# Reading a minibinder's interface with a 4Fe-4S dicluster protein

The starting design is a 91-residue minibinder that lays its third and fourth helices across loops and short helical stretches of its target, a 4Fe-4S dicluster domain-containing protein from the Terrabacteria group.

Target sequence: MAYTITEKCIGCTICARNCPVLAITGEKKKQHMVNDRRCIDCGVCGRSCPQGAVLDNSGETANKISKNQWKKPMIESAVCSACSMCVDGCRFGCLAISMPAFKGDIRVYAELVKPKACVGCGLCESLCPLSAIRMEVIQ

Starting design: GEMKRIYLRVKRDAERARRGEISVSELIRRAQRAARELAKIAPREAVRKLERLLDAIARRARRRSRDPMVQRKLIKAVEKMFQLLWRLLVL

The two are predicted to dock like this:
Amino acid sequence: MAYTITEKCIGCTICARNCPVLAITGEKKKQHMVNDRRCIDCGVCGRSCPQGAVLDNSGETANKISKNQWKKPMIESAVCSACSMCVDGCRFGCLAISMPAFKGDIRVYAELVKPKACVGCGLCESLCPLSAIRMEVIQ
Amino acid sequence: GEMKRIYLRVKRDAERARRGEISVSELIRRAQRAARELAKIAPREAVRKLERLLDAIARRARRRSRDPMVQRKLIKAVEKMFQLLWRLLVL
């Protein structure tokens, strides 16, 4: 039930650097490995691999996808309670709680502040207790 | 003032939950009582926002309560929400 890396891997480390849960290990220029207990099946490693070296959780080769097609979190501000679970869970620092517009304003919410750092893994969506986050391709 | 006192009490309970002295469920129950105290002195919208979050966290704690990493994140979310409300409404 986890993604796996095959012998087509050339050890470029892209998958390891982009794994939201640090499930991937390996030396440069050597085949990398996925820790199946840590893997959350987000697919980042598969859609970022330039060698087609990643099998998805069904055993099929995962296809590389251009980064501009990777999903980003869309936060529904009216639903969000600014609890920071998504902020604290993102290892890439992509999310922050917005600043209030004026003193006493309680209308704050999570927002994507570093979209280029986002790998589109969806961990923030799964962590949100209020289901205020949806992963979408943003134009 | 009263909001700071309520926040500091929730913060203290969160620290006890991290140490295992009270359960996450007990922390949530105490936080729900603290939210009812806030209802007497804070805007209705702020309290409703807090109550909705606490209810959602309670449901999640019942379903996934045994994973220590999930429990730690839930404790932190409770504490930070009360801190946020104190900061936004008083400071």

The binder's helix 3 runs from target Ile106 past Cys83 to Pro129 and Leu127. Helix 4 covers target Met85, forms salt bridges with target Asp88 and reaches the target loop around Ile106. All structures here, and all verdicts on binding, are computed rather than measured. Each variant is built on and compared with the best design so far, called the reference.

## R60Y+L91Q

Does R60Y+L91Q weaken or strengthen association with the target?

It is predicted to strengthen it, and becomes the reference. On binder helix 3, Arg60 hydrogen-bonds to the backbone of target Ser126 and Leu127. Tyrosine keeps only the first bond but rests against both Leu127 and Pro129. At the binder's end, Gln91 meets target Lys103 more fully than leucine does, while binder Arg52 leaves target Leu130. The ring may suit the nonpolar patch, but neither edit is tested alone.

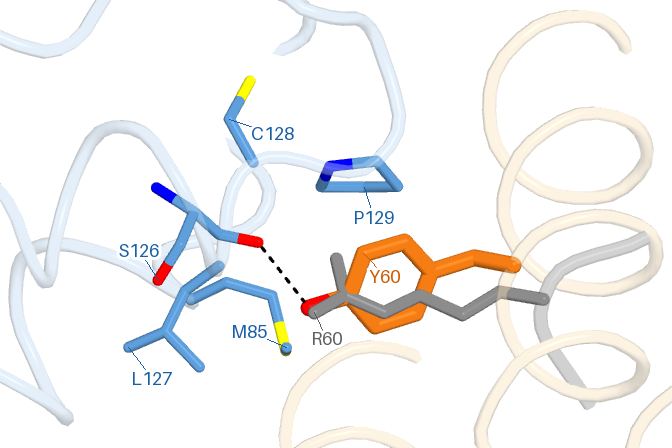
R60Y near target Ser126, Leu127 and Pro129, with the old side chain gray, the new one orange and target residues blue. Dashes in these pictures mark polar contacts in a single prediction; the discussion ignores those that don't recur across predictions.

## L84V

Relative to the reference, is L84V a tighter or a looser binder?

Much looser, by prediction. Leu84, on binder helix 4, only grazes target Ala82 and Val108, yet with valine no reliable bound arrangement emerges. Such light contacts do not explain so large a loss.

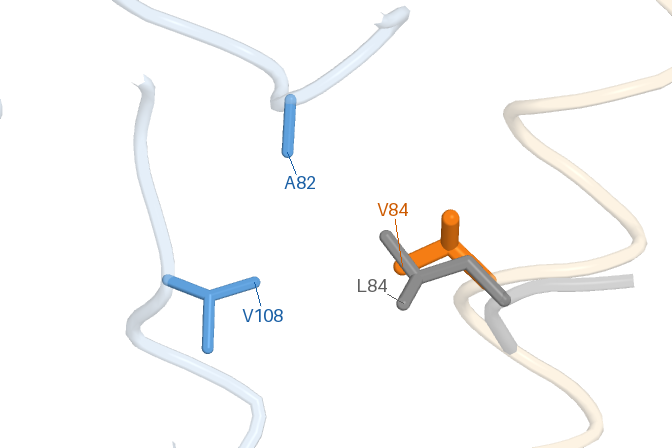
L84V beside target Ala82 and Val108.

## L74R

Is binding lost with L74R?

Yes, predicted binding declines. Leu74, on binder helix 4, lies against target Met85, whereas the arginine variant cannot be placed with confidence. A charged group is probably a poor replacement for leucine beside methionine's greasy side chain.

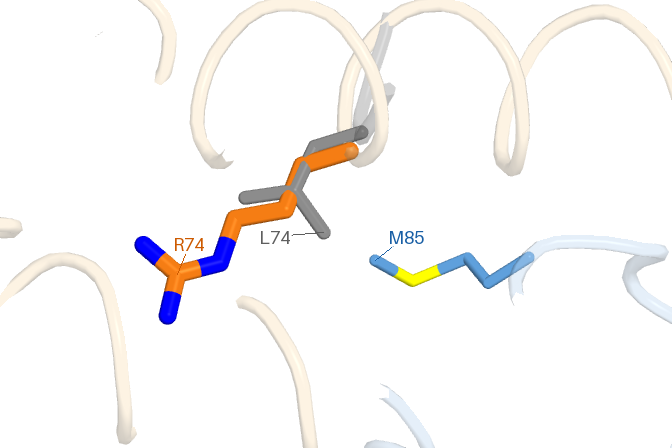
L74R beside target Met85.

## A56L

Does A56L weaken or strengthen the association?

It greatly weakens the computed association. Ala56, on binder helix 3, nestles against target Pro129 and Leu130, and the leucine variant has no dependable fit. Both side chains are nonpolar, so the likely problem is size: there may be room for little beyond a methyl group.

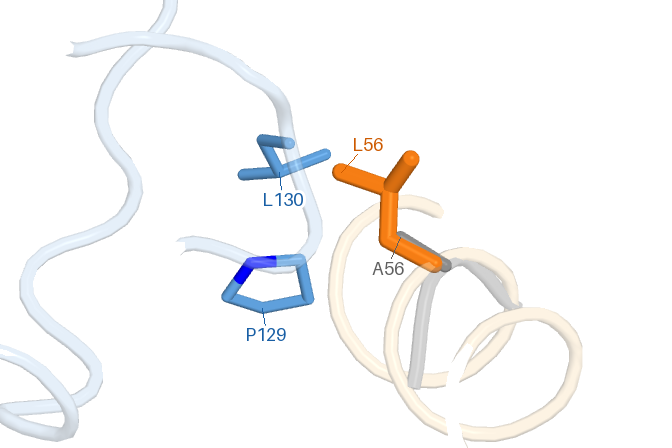
A56L overlaid on the earlier design's pose, with target Pro129 and Leu130.

## A77L+K80F

Does A77L+K80F bind more tightly or more loosely than the reference?

Far more loosely in the prediction, which leaves its placement uncertain. On binder helix 4, Ala77 touches target Met85, while Lys80 meets target Ser84 and pairs with Asp88. Leucine may crowd the interface, and phenylalanine cannot form the salt bridge. Either or both could be responsible.

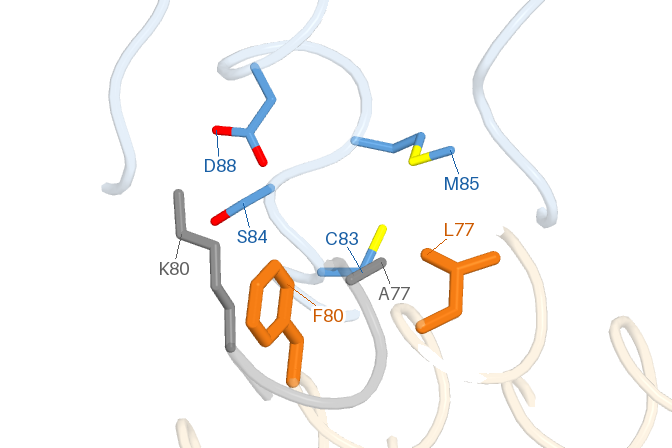
A77L+K80F with target Ser84, Met85 and Asp88.

## E45D+A77Y

Is binding lost with E45D+A77Y?

Yes, modelled binding falls steeply, and no convincing complex forms. Binder Glu45, on helix 3, only brushes target Ile106, and aspartate retains its charge. Putting a large ring where binder Ala77 meets target Met85 seems the likelier cause, although the edits are not separated.

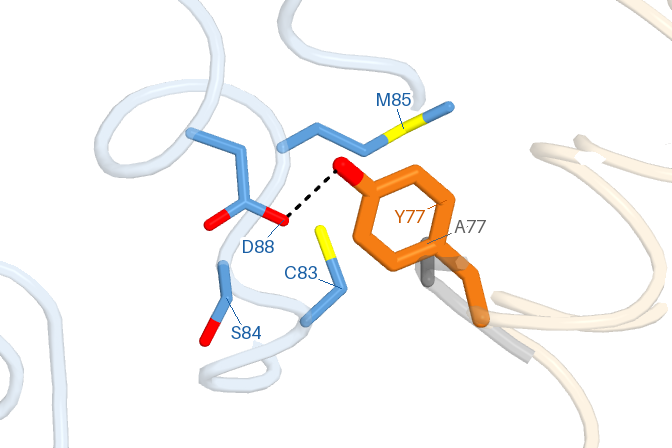
A77Y with target Cys83, Ser84, Met85 and Asp88.

## A56L+Y60F

Does A56L+Y60F weaken or strengthen the binder's hold?

It is expected to weaken it severely, with no clear bound position. Phenylalanine removes the hydroxyl from binder Tyr60, which hydrogen-bonds to the backbone of target Ser126. However, A56L alone already causes a large loss beside target Pro129 and Leu130, so this variant says little about that hydroxyl.

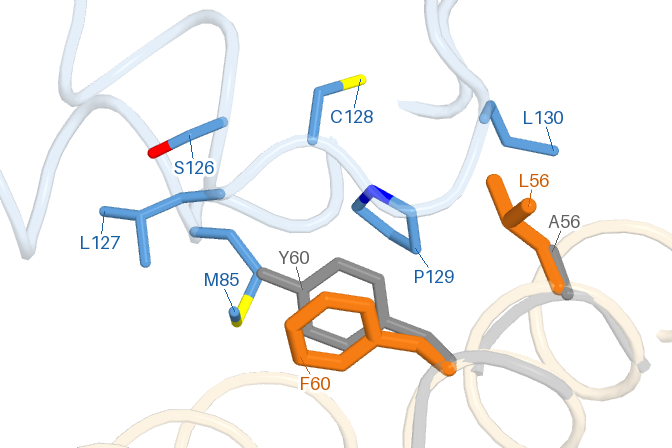
A56L+Y60F overlaid on the earlier design's pose, with target Ser126, Leu127, Pro129 and Leu130.

## Q91K

Is Q91K a tighter or a looser binder than the reference?

Neither; predicted affinity is about the same, and Gln91 stays. The binder's glutamine rests on target Lys103, while lysine hardly reaches it. Like charges may keep their distance, but this terminal contact appears to matter little.

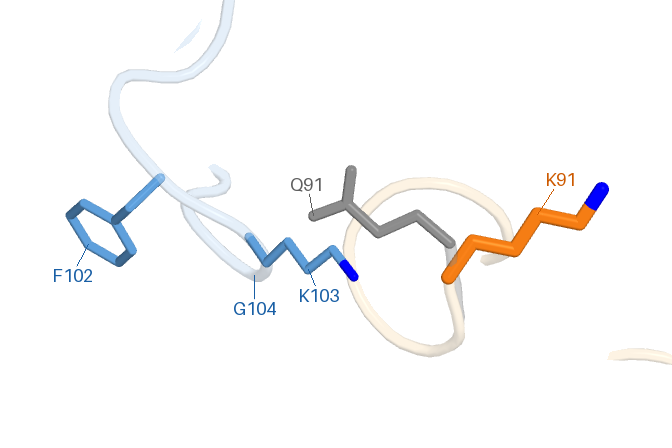
Q91K near target Phe102, Lys103 and Gly104.

## Y60M

Is binding lost with Y60M?

No, predicted binding rises greatly, and this variant becomes the reference. Binder Met60 still covers target Leu127 and Pro129 but gives up tyrosine's hydrogen bond to Ser126. Elsewhere, binder Arg52 regains target Leu130, and binder Lys49 loses its contact with target Ser81 and its bond to the Val108 backbone. A flexible nonpolar chain may mould to this patch better than a rigid ring, outweighing the lost bonds.

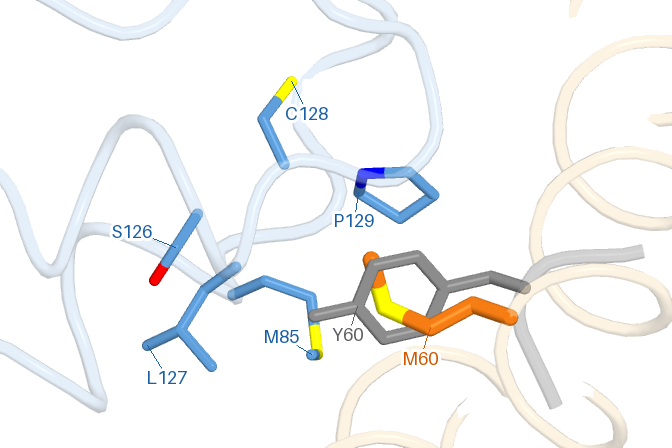
Y60M with target Ser126, Leu127 and Pro129.

## M81I

Does M81I weaken or strengthen the association?

It does neither appreciably in the prediction, so Met81 stays. This residue on binder helix 4 leans on target Ser81, while isoleucine only skims Ser81 and Ala82. The site seems to tolerate a different shape and lighter contact.

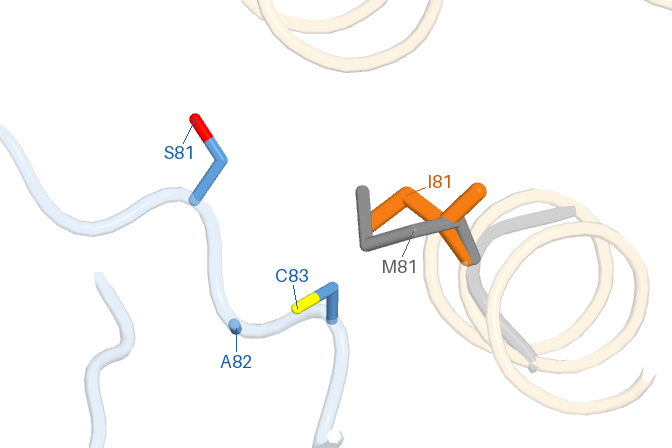
M81I with target Ser81, Ala82 and Cys83.

## M60A+M81L

Is M60A+M81L a tighter or a looser binder?

Much looser as modelled, with no trustworthy placement. Alanine is probably too short to cover target Leu127 and Pro129 as binder Met60 does. Since binder position 81, beside target Ser81, accepts isoleucine, suspicion falls on M60A, though M81L may contribute.

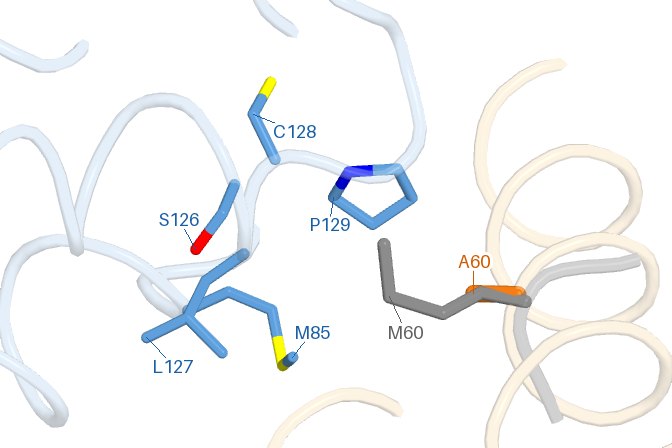
M60A overlaid on the earlier design's pose, with target Leu127 and Pro129.

## I57R

Is binding lost with I57R?

Yes, computed binding drops sharply. Ile57, on binder helix 3, sits against target Pro129, and the arginine variant finds no well-defined fit. Proline offers no partner for a charge, so arginine's charge, length or both may be hard to accommodate.

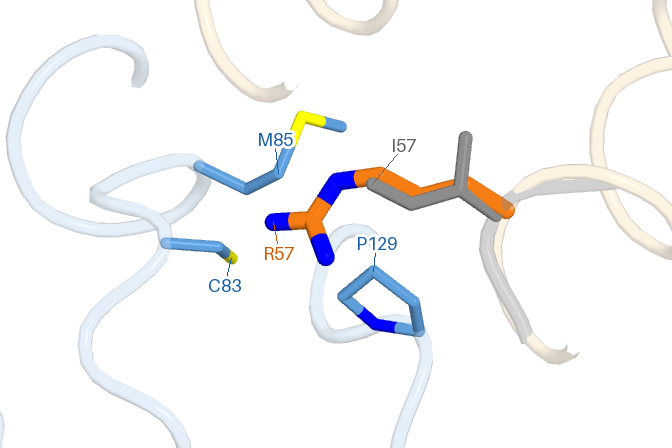
I57R overlaid on the earlier design's pose, with target Cys83, Met85 and Pro129.

## L84V in the Met60 design

Does L84V weaken or strengthen association now that the binder carries Met60?

It again weakens the predicted association greatly. Binder Val84 grazes target Ala82 and Val108 just as leucine does, although binder Arg52 loses target Leu130. The local contacts offer no explanation. Valine, which suits helices less well, may disturb the binder's own structure.

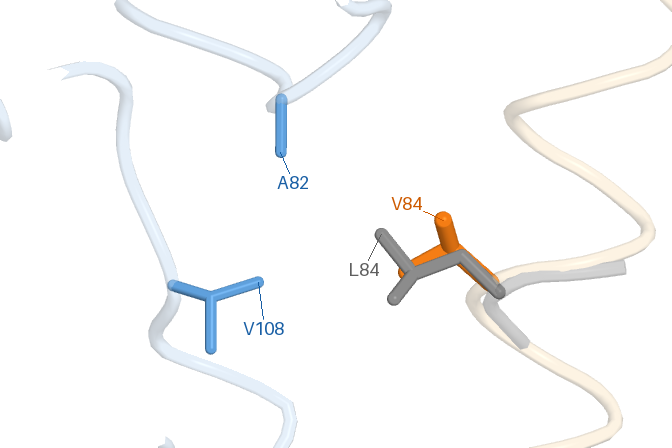
L84V with target Ala82 and Val108.

## E45V+L88T

Does E45V+L88T bind more tightly or more loosely than the reference?

More loosely, by prediction. Leu88, on binder helix 4, contacts target Pro100, Ile106 and Val108 and shares a backbone hydrogen bond with Gly104. Threonine instead touches target Gly104, Asp105 and Ile106 without that bond. Binder Val45 has less contact with target Ile106 than glutamate does, and binder Ala46 loses it altogether. Poorer coverage of this loop plausibly explains the decline, with either edit potentially responsible.

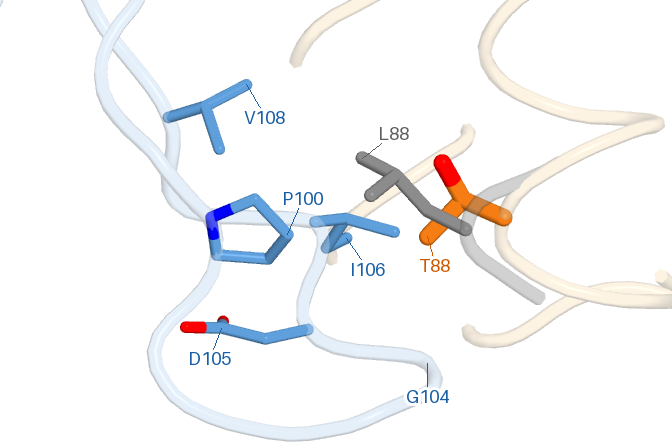
L88T with target Pro100, Gly104, Asp105, Ile106 and Val108.

## Q91R

Is binding lost with Q91R?

No, predicted binding is preserved, and the reference keeps Gln91. That binder residue now only brushes target Lys103, whereas Arg91 makes a backbone hydrogen bond with it. An extra bond at a presumably mobile chain end seems to add little.

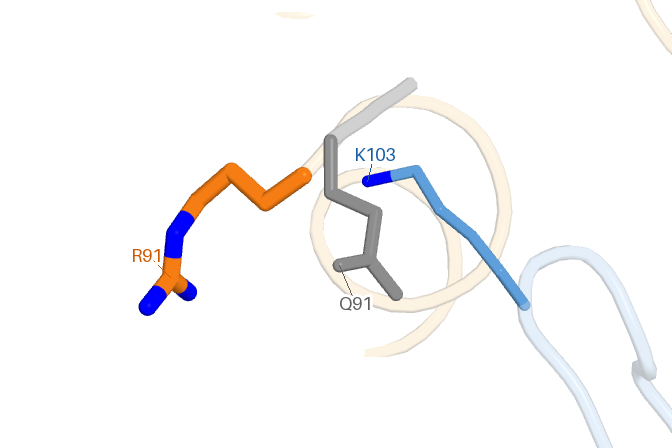
Q91R beside target Lys103.

## I57Q+M81E

Does I57Q+M81E weaken or strengthen the association?

Neither; computed binding is about level, and the edits are not kept. Binder Gln57 retains isoleucine's contact with target Pro129, and binder Glu81 meets target Cys83 in place of Ser81. Unless the edits offset each other, both sites accept some polarity, suggesting that arginine's trouble at position 57 goes beyond being polar.

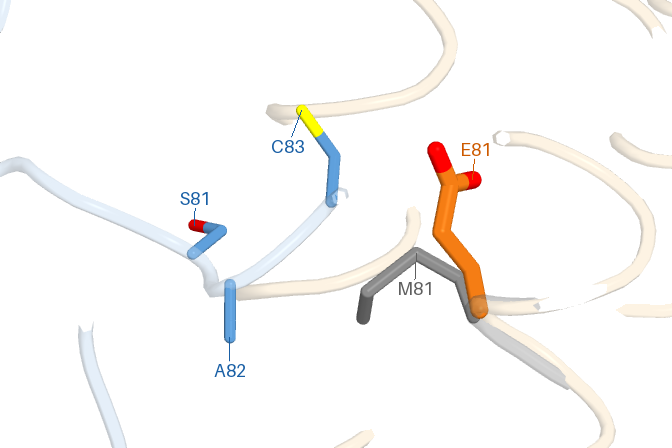
M81E with target Ser81, Ala82 and Cys83.

## A46L+L53Y

Is A46L+L53Y a tighter or a looser binder?

It is predicted to be far looser, and its position on the target is unresolved. On binder helix 3, Ala46 touches target Ile106, and Leu53 fits among target Ser81, Cys83 and Leu130. Both edits add bulk, so either might push the helix away.

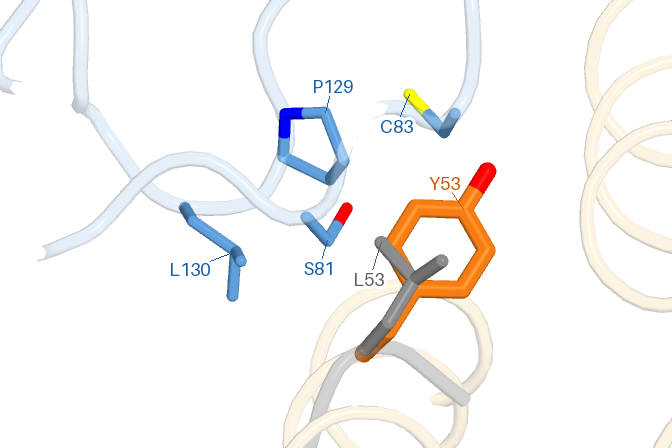
L53Y with target Ser81, Cys83, Pro129 and Leu130.

## K73L

Is binding lost with K73L?

No, predicted binding improves, and the variant becomes the reference. Lys73, on binder helix 4, lies against target Met85, Gly89 and Leu127 without forming a salt bridge. Leucine keeps those neighbours and also touches target Asp88. It probably covers this largely nonpolar surface without the cost of partly burying a charge.

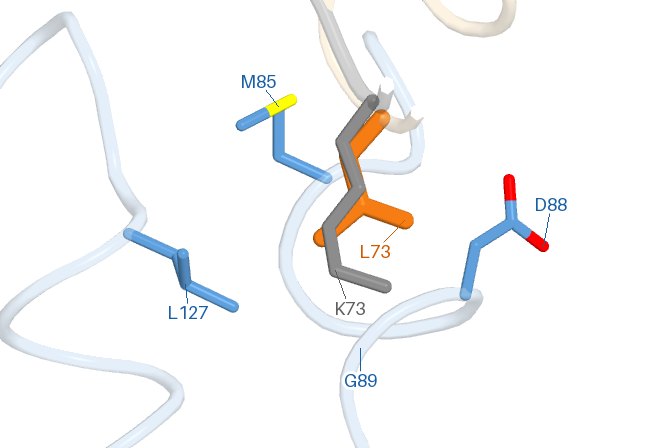
K73L with target Met85, Asp88, Gly89 and Leu127.

## K76Q+A77L

Does K76Q+A77L weaken or strengthen the association?

It weakens the modelled association greatly, leaving no reliable complex. Glutamine removes the charge that pairs binder Lys76 with target Asp88, and leucine adds bulk where binder Ala77 meets target Cys83 and Met85. Every variant that enlarges Ala77 fares badly, which suggests crowding, but each also carries another edit.

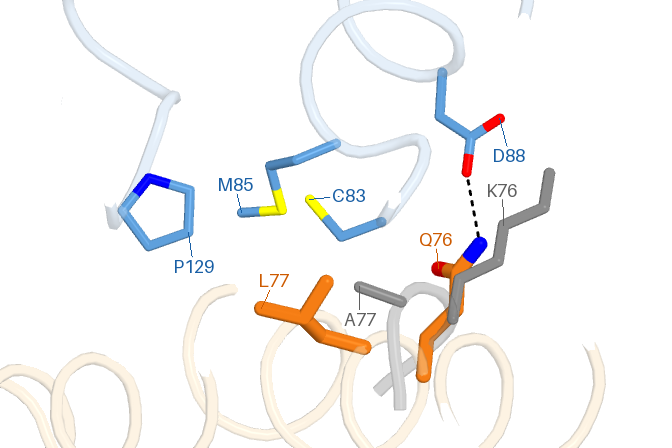
K76Q+A77L with target Cys83, Met85 and Asp88.

## What the predictions favor

The best design overall is the K73L variant, which differs from the start by R60M+K73L+L91Q and is predicted to bind far better, in a confidently modelled complex.

Final design: GEMKRIYLRVKRDAERARRGEISVSELIRRAQRAARELAKIAPREAVRKLERLLDAIARMARRRSRDPMVQRLLIKAVEKMFQLLWRLLVQ

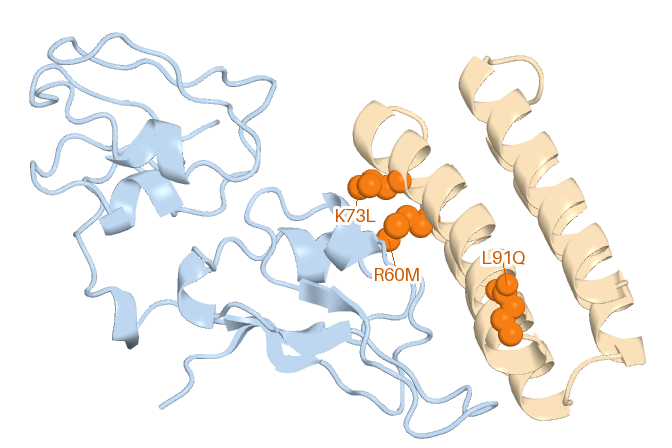
The whole final complex, with the target pale blue, the binder pale orange and side chains that differ from the start as orange spheres.

The predictions favor nonpolar side chains of fitting size over target Met85, Leu127 and Pro129: methionine at binder position 60 and leucine at 73 and 74. They favor keeping alanine at 56 and, less certainly, at 77, where the helices seem to approach the target too closely for added bulk. Binder Leu84 is strongly preferred to valine despite its slight contact.

Evidence from paired edits also supports keeping binder Leu53 against target Cys83 and Leu130, binder Ala46 and Leu88 against the target's Ile106 loop, and binder Lys76 and Lys80 opposite target Asp88. Binder positions 81 and 91 are more forgiving. The changes to avoid, according to these predictions, are arginine at binder position 57 or 74, enlarging the interface alanines and, probably, trimming Met60 to a side chain too short to reach its patch.